# Side-chain changes in a minibinder against a Cellulophaga sorting-domain protein

The starting design was a helical minibinder of 94 residues, set against a secretion system C-terminal sorting domain-containing protein from Cellulophaga. None of these binders was made or assayed; all structures and outcomes were computed.

Target: MKKIYLILLMVFTFSLSGQELVENRANNTEITGFKLYPNPTFNDVVYITTKDNLKKNIQVYDLLGELVLQVNSHYKELNISKLDAGVYIVQVTENNKTTSRKLVVK

Starting design: SKKEEYYARSSYYFGRYLQIAADIRERAKDFPELKPQAESVIKSHFRALIAAVDNDPTDDDEMDKALEKMKKLIQELEAFQAFVKAASEALAAQ

Here is the predicted structure of the unmutated complex.
């Protein structure tokens, strides 16, 4: 068999294996007991709670995927008064675990 | 549980979106030929991804349907990312 076919076969096989492994790892990285509320929100404050309630890095991204808010905090309160009405992705990291959620600001 | 798996997998796809969108923006930022299309594609995929997910799902079939739709949206965005990479490299070689 020609070298080119062996290379293509190896790339194809690796891609399938890599995809499965990534999905399994993602399922194991969710922050236990994660809650973000109220969602949707009409207020300038939302609450982020977790089982362990440790220090969290909180990053909020807009529709272009640009970071528009970042907070490091042990507190459950997140001040979102700077956010315009819209839909955002909130990404929270606690103890090397990461959770992302849709946040609807009205 | 199935609901916990849904949240974990949807969280993974949101993370992938953020990584891919950042790469597309960075590659397109200096090329007026690419930047408007890149921003439009990023924005449209964000809206579609958000529309596919429910923060409080009640039905297993709807959860699976949402995850499959998110997967397809990410695959489309990965294909566009590859296009932007190739196009930006060709433009930079001029």
């Amino acid at each position: 068999m020609k070298k080119i076919y062996l290379i293509l076969l190896m790339v194809f096989t690796f891609s399938l294996s890599g995809q499965e492994l990534v999905e399994n790892r993602a399922n194991n990285t969710e922050i236990t007991g994660f809650k973000l509320y109220p969602n949707p929100t009409f207020n300038d404050v939302v609450y982020i709670t977790t089982k362990d309630n440790l220090k969290k890095n909180i990053q909020v991204y807009d529709l272009l995927g640009e970071l528009v808010l970042q907070v490091n905090s042990h507190y459950k309160e997140l001040n979102i008064s700077k956010l315009d009405a819209g839909v955002y992705i909130v990404q929270v990291t606690e103890n090397n675990k990461t959770t992302s959620r849709k946040l609807v600001v009205k | 549980s199935k609901k916990e798996e849904y949240y974990a997998r949807s969280s993974y796809y949101f993370g992938r979106y953020l990584q891919i969108a950042a790469d597309i923006r960075e590659r397109a930022k200096d090329f007026p030929e690419l930047k408007p299309q890149a921003e439009s594609v990023i924005k449209s995929h964000f809206r579609a991804l958000i529309a596919a997910v429910d923060n409080d799902p009640t039905d297993d079939d709807e959860m699976d349907k949402a995850l499959e739709k998110m997967k397809k949206l990410i695959q489309e965005l990965e294909a566009f990312q590859a296009f932007v990479k190739a196009a930006s490299e060709a433009l930079a070689a001029q």

The binder's first helix lay across the target's strands, with Phe14 and Leu18 against target Ile89. Its second helix placed Ile42 and Phe46 along the target loop bearing Leu63 and Leu64, while binder Ile50 and the following loop met target Lys102. Each variant was built on the best design so far and compared with it.

## F14M

Replacing Phe14 in the first helix with methionine was predicted to make binding far better. Met14 kept the ring's contacts with target Ile89 and Ser100 and also reached Arg101. A flexible nonpolar chain probably fitted this strand surface better than a rigid ring. The change was carried forward.

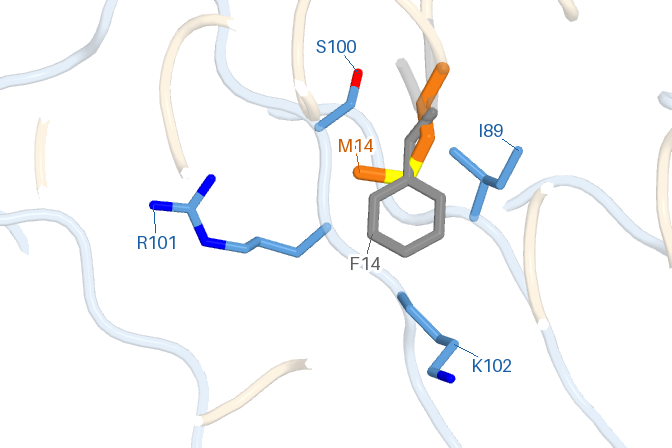
F14M, with the old side chain in gray, the new one in orange, and target Ile89, Ser100, Arg101 and Lys102 in blue. Dashes in these pictures mark polar contacts in a single prediction; a bond that most other predictions lack is treated as absent in the text.

## A8K

With lysine for Ala8 in the first helix, computed binding stayed about level. Both residues rested against target Glu30, and no salt bridge appeared despite the opposite charges. Alanine was retained.

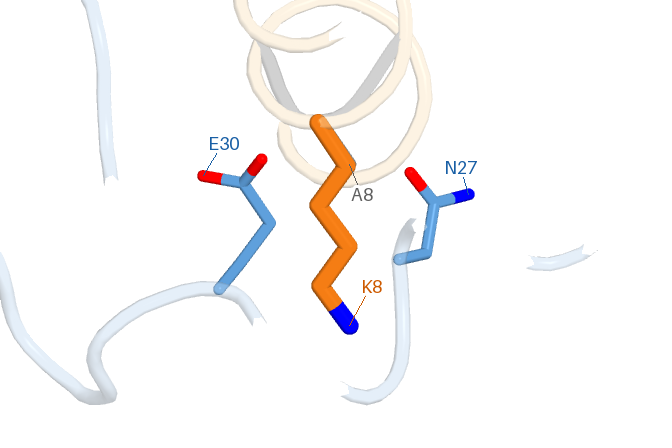
A8K beside target Asn27 and Glu30.

## A79K

A79K, in the third helix, was predicted to be harmless but no help, and was set aside. The binder shifted on the target, but neither side chain made a lasting contact with it.

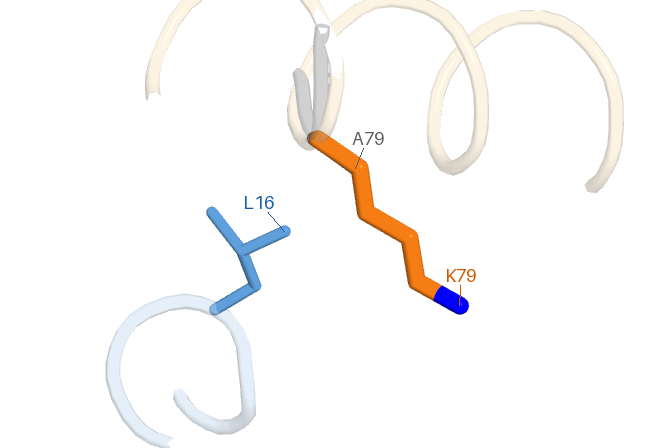
A79K, shown with target Leu16.

## F46Y

The F46Y variant was predicted to bind worse. In the second helix, Phe46 had nestled among target Asp62, Leu63, Val87 and Ile89. Tyrosine traded the packing against Val87 for a hydrogen bond to its backbone, and binder Arg25 lost its bond to the backbone of target Gly65. A polar hydroxyl apparently suited this largely nonpolar site poorly, even with a bonding partner.

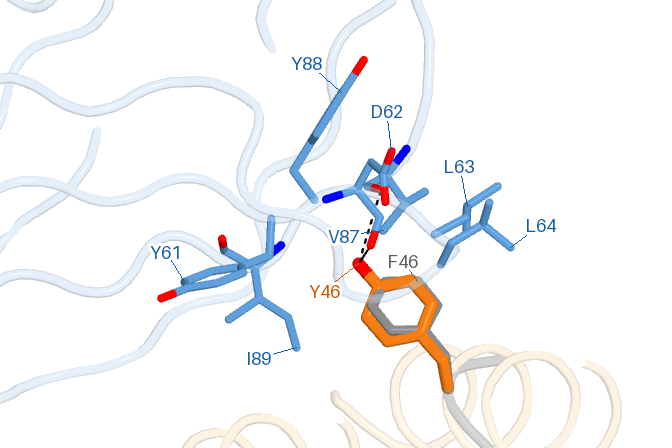
F46Y among target Asp62, Leu63, Val87 and Ile89.

## M14Y

Computed binding went down sharply when Met14 became tyrosine. The ring still met target Ile89, Ser100 and Arg101 and extended to Lys102, but binder Val53 and Asn55 lost their hold on that lysine. New contacts elsewhere did not compensate. Like the original phenylalanine, tyrosine may have been too bulky and rigid here.

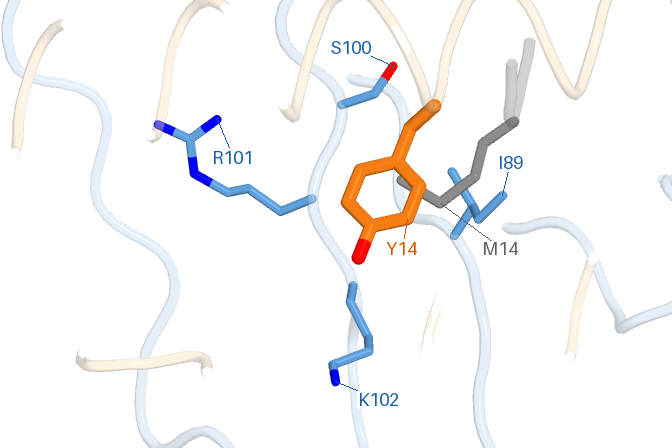
M14Y against target Ile89, Ser100, Arg101 and Lys102.

## I50Y

Tyrosine in place of Ile50, in the second helix, was predicted to be harmful. It preserved the packing against target Val87 and Lys102 and the backbone hydrogen bond to Lys102, and it also reached Val104. These contacts did not explain the loss, though a stiff ring may have fitted less well than an aliphatic chain.

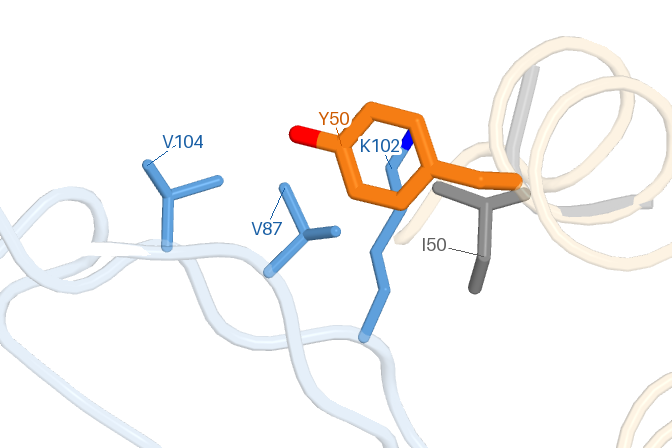
I50Y near target Val87, Lys102 and Val104.

## F83W

By the model, F83W left the design about as likely to bind, and it was not kept. Phe83, in the third helix, had no regular partner on the target. Tryptophan met target Met10 as the binder shifted, without evident benefit.

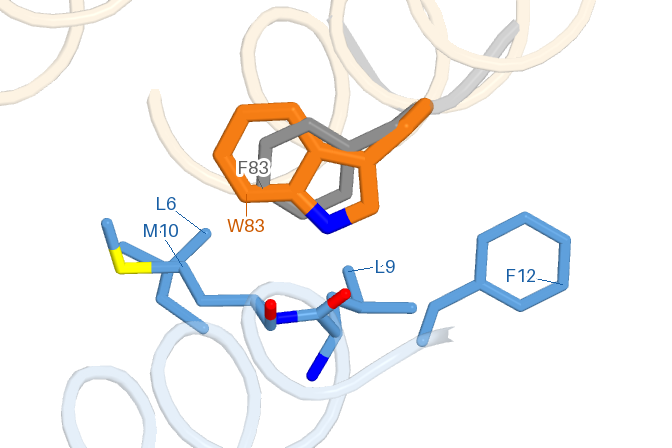
F83W with target Leu6, Leu9, Met10 and Phe12.

## F46R

Arginine at binder position 46 made the design far less likely to bind, by the model. No reliable placement of the binder emerged, so its new contacts could not be read. Phenylalanine had covered target Leu63, Val87 and Ile89, and burying a charge among them would presumably be costly.

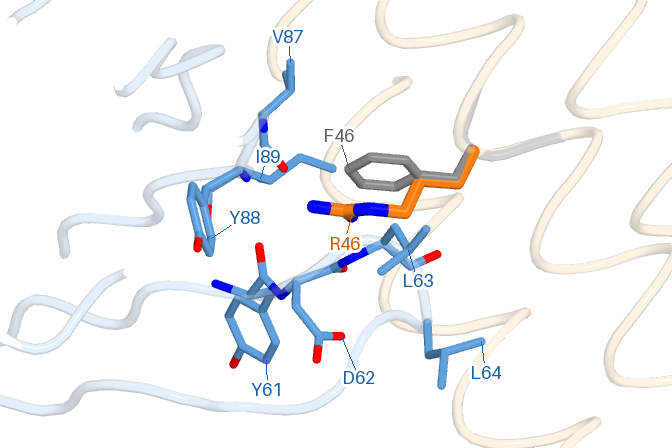
F46R overlaid on the earlier design's pose, near target Asp62, Leu63, Val87 and Ile89.

## L18F

Changing Leu18 in the first helix to phenylalanine was predicted to be very harmful. The ring touched target Tyr61 and Ile89, as leucine had, but the binder moved. Its Arg25 lost the hydrogen bonds to the backbone of target Leu64 and Gly65, and its Ile42 left Leu64. The extra bulk may have levered the binder away from that part of the loop.

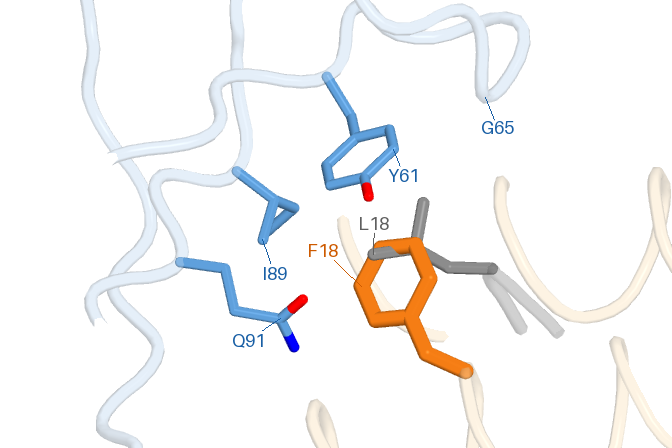
L18F beside target Tyr61, Gly65, Ile89 and Gln91.

## L18K

The L18K variant was predicted to bind far worse, and its position on the target was uncertain. Leucine had lain against target Tyr61 and Ile89, a hydrophobic surface that probably could not repay the cost of stripping water from a charged lysine.

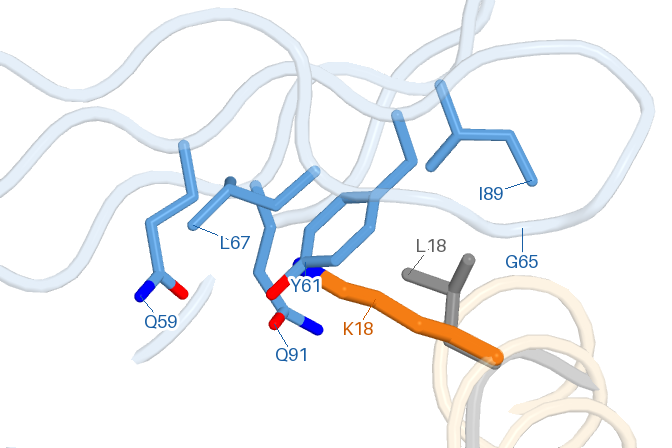
L18K overlaid on the earlier design's pose, near target Tyr61, Ile89 and Gln91.

## R9Q

Computed binding hardly moved with R9Q in the first helix, so arginine stayed. Arg9 had formed a salt bridge with target Glu23 at the start but had no persistent contact in the best design so far. Glutamine touched target Asn24, and other binder residues gained contacts with target Val22 and Arg25, to little effect.

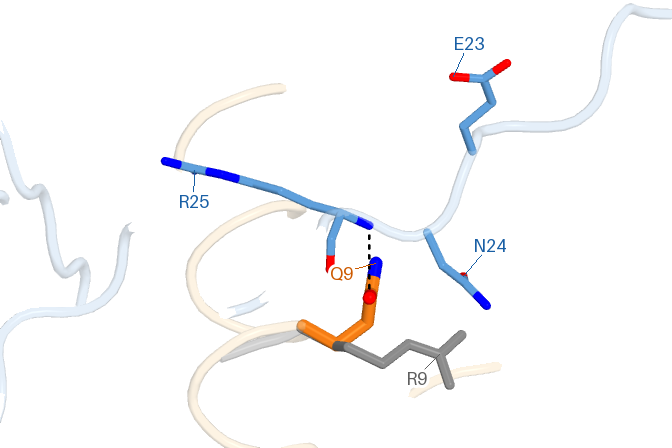
R9Q near target Glu23, Asn24 and Arg25.

## N55E

N55E, in the loop after the second helix, was predicted to be neutral and was not adopted. Asn55 had hydrogen-bonded to the backbone of target Lys102, whereas glutamate formed a salt bridge with that lysine. One polar interaction seemed to substitute for the other. A further salt bridge, from binder Lys71 to target Glu23, brought no net gain.

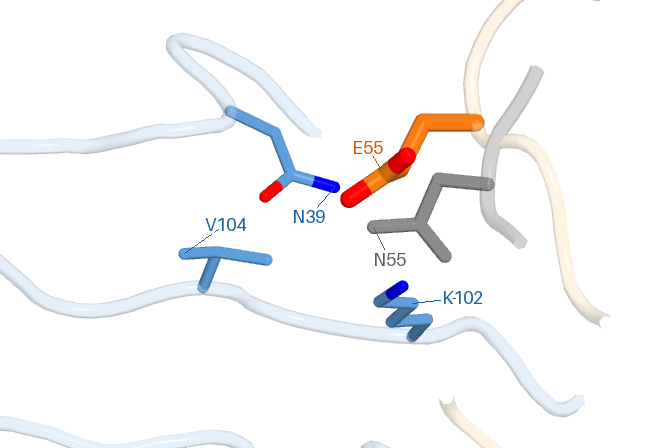
N55E with target Asn39, Lys102 and Val104.

## M14R

Putting arginine at binder position 14 sent computed binding far down. It kept methionine's contacts with target Ser100 and Arg101 but lost Ile89. The binder shifted, and target Lys102 lost both its hydrogen bond with binder Ile50 and its packing with binder Val53. A charged group was probably a poor replacement for nonpolar cover over Ile89.

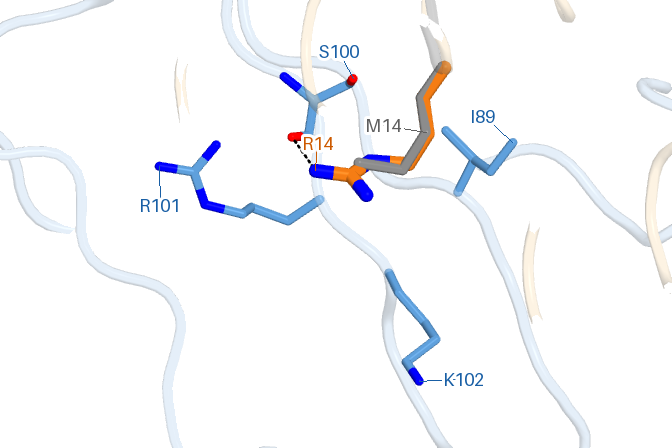
M14R beside target Ile89, Ser100, Arg101 and Lys102.

## Q75I

The Q75I variant was predicted to bind about equally well and was left behind. Gln75, in the third helix, had no consistent target contact, and isoleucine only grazed target Gln19 and Leu21.

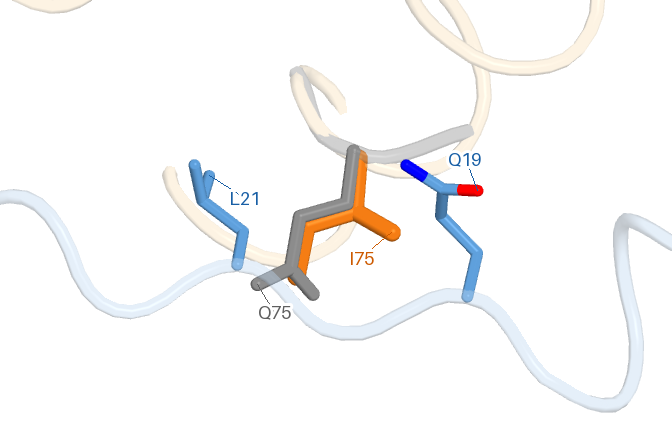
Q75I near target Gln19 and Leu21.

## G15L

Leucine for Gly15 in the first helix made the design less likely to bind, by the model. Glycine had sat just within reach of target Gln91 and Ser100, and leucine merely brushed Gln91. There may have been too little room for a large side chain to pack usefully, though the contacts alone did not establish this.

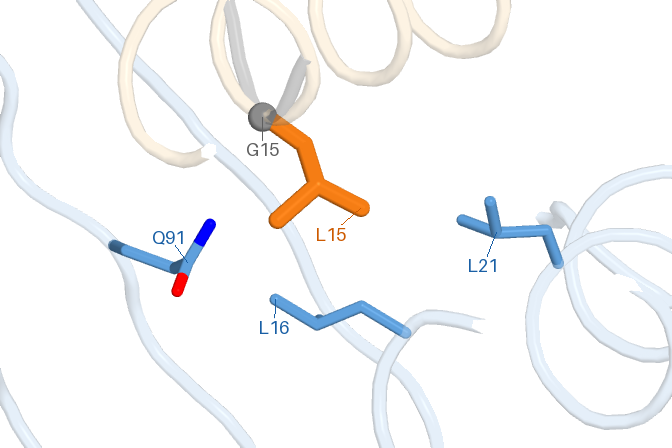
G15L with target Leu16, Leu21 and Gln91.

## G15S

Serine at the same position was predicted to be harmless. It turned glycine's faint contacts with target Gln91 and Ser100 into hydrogen bonds. A small polar residue apparently fitted, but its bonds may only have replaced those made with water. With no gain, glycine remained.

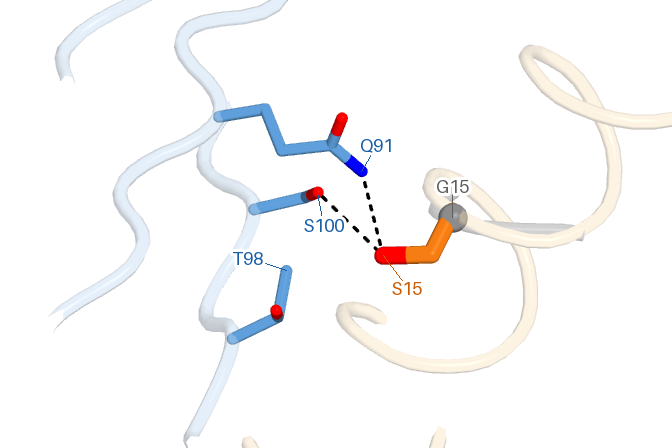
G15S beside target Gln91, Thr98 and Ser100.

## I42L

Computed binding went up with I42L in the second helix. Leucine lay against target Leu64, as isoleucine had. Binder Arg25 and Glu39 now packed there too, and binder Phe46 met target Tyr88, although binder Asn55 stopped packing against target Lys102. Moving the side chain's branch point may have let the helix settle more snugly against the loop. The change was carried forward alongside F14M.

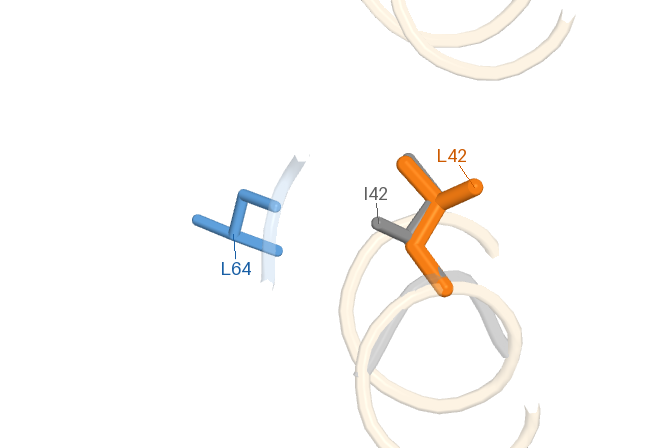
I42L against target Leu64.

## F46H

With histidine replacing Phe46, the design was predicted to bind much worse. Histidine hydrogen-bonded to the backbone of target Asp62 and lay toward Leu64 and Gly65, giving up Val87 and Tyr88. As the binder shifted, its Tyr17 lost a hydrogen bond to the backbone of target Leu63, and its Leu18 left target Ile89. The smaller, more polar ring seemed unable to span loop and strand as phenylalanine did.

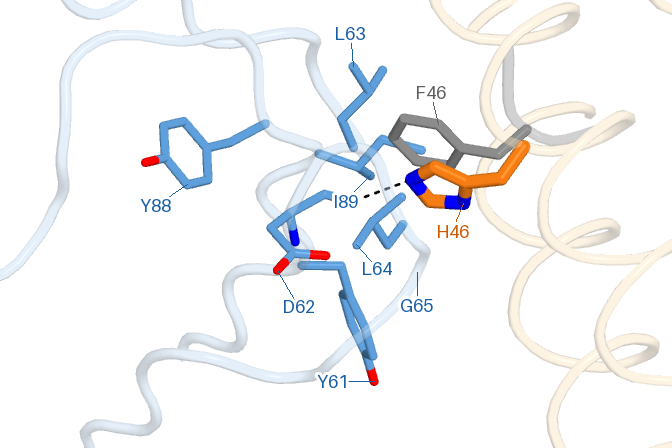
F46H among target Asp62, Leu63, Leu64, Gly65, Tyr88 and Ile89.

## I50M

Exchanging Ile50 for methionine was predicted to be helpful. Met50 retained the contacts with target Val87 and Lys102, including the backbone hydrogen bond, and added Ile89. The pose adjusted, bringing binder Ala8 onto target Ala26 and binder Asn55 back against target Lys102. An unbranched, flexible chain could probably reach nonpolar surface that isoleucine and tyrosine had missed. The change was kept.

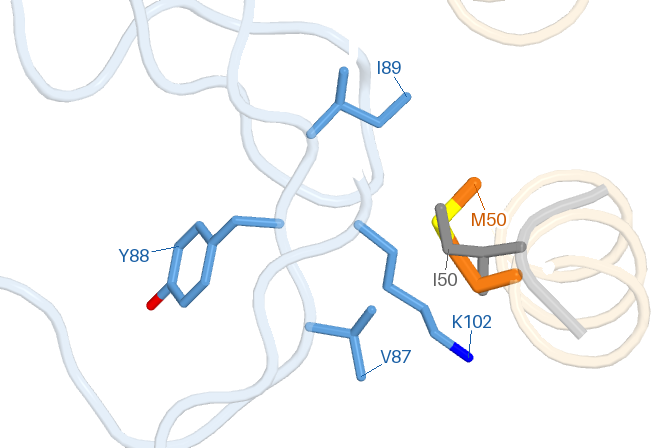
I50M beside target Val87, Tyr88, Ile89 and Lys102.

## F14M/I42L/I50M

The best design overall carried F14M/I42L/I50M. It was predicted to bind far better than the starting design, with a confidently modelled interface.

Final design: SKKEEYYARSSYYMGRYLQIAADIRERAKDFPELKPQAESVLKSHFRALMAAVDNDPTDDDEMDKALEKMKKLIQELEAFQAFVKAASEALAAQ

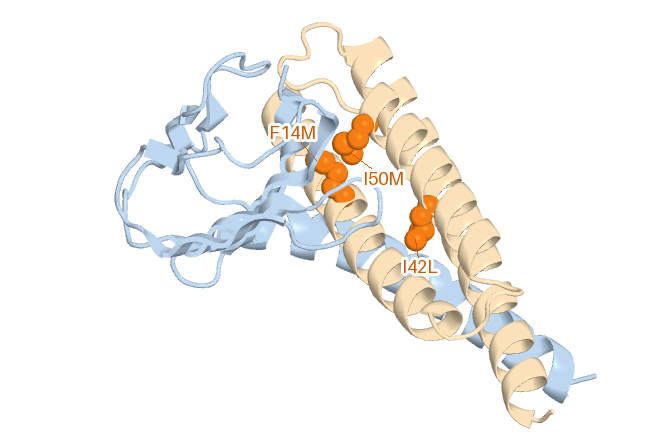
The whole final complex, with the target in pale blue, the binder in pale orange and the side chains changed by F14M/I42L/I50M as orange spheres.

## What this target wants from a binder

The predictions favored well-fitted nonpolar side chains over target Tyr61, Val87 and Ile89 and the neighboring Leu63 and Leu64. On the binder, that meant flexible methionine at positions 14 and 50, leucine at 18 and 42, and phenylalanine at 46. Around this core, binder Ser11, Tyr17, Arg25 and Asn55 hydrogen-bonded to the target's backbone, and position 15 did best when small, as glycine or serine.

The predictions disfavored positive charge at binder positions 14, 18 and 46, the aromatic rings tried at 14, 18 and 50, more polar rings at 46, and leucine at 15. The changes tried at 8, 9 and 55 and in the third helix mattered little. An added contact or hydrogen bond was not enough by itself: computed binding rose with nonpolar changes in the core that left the surrounding backbone hydrogen bonds intact.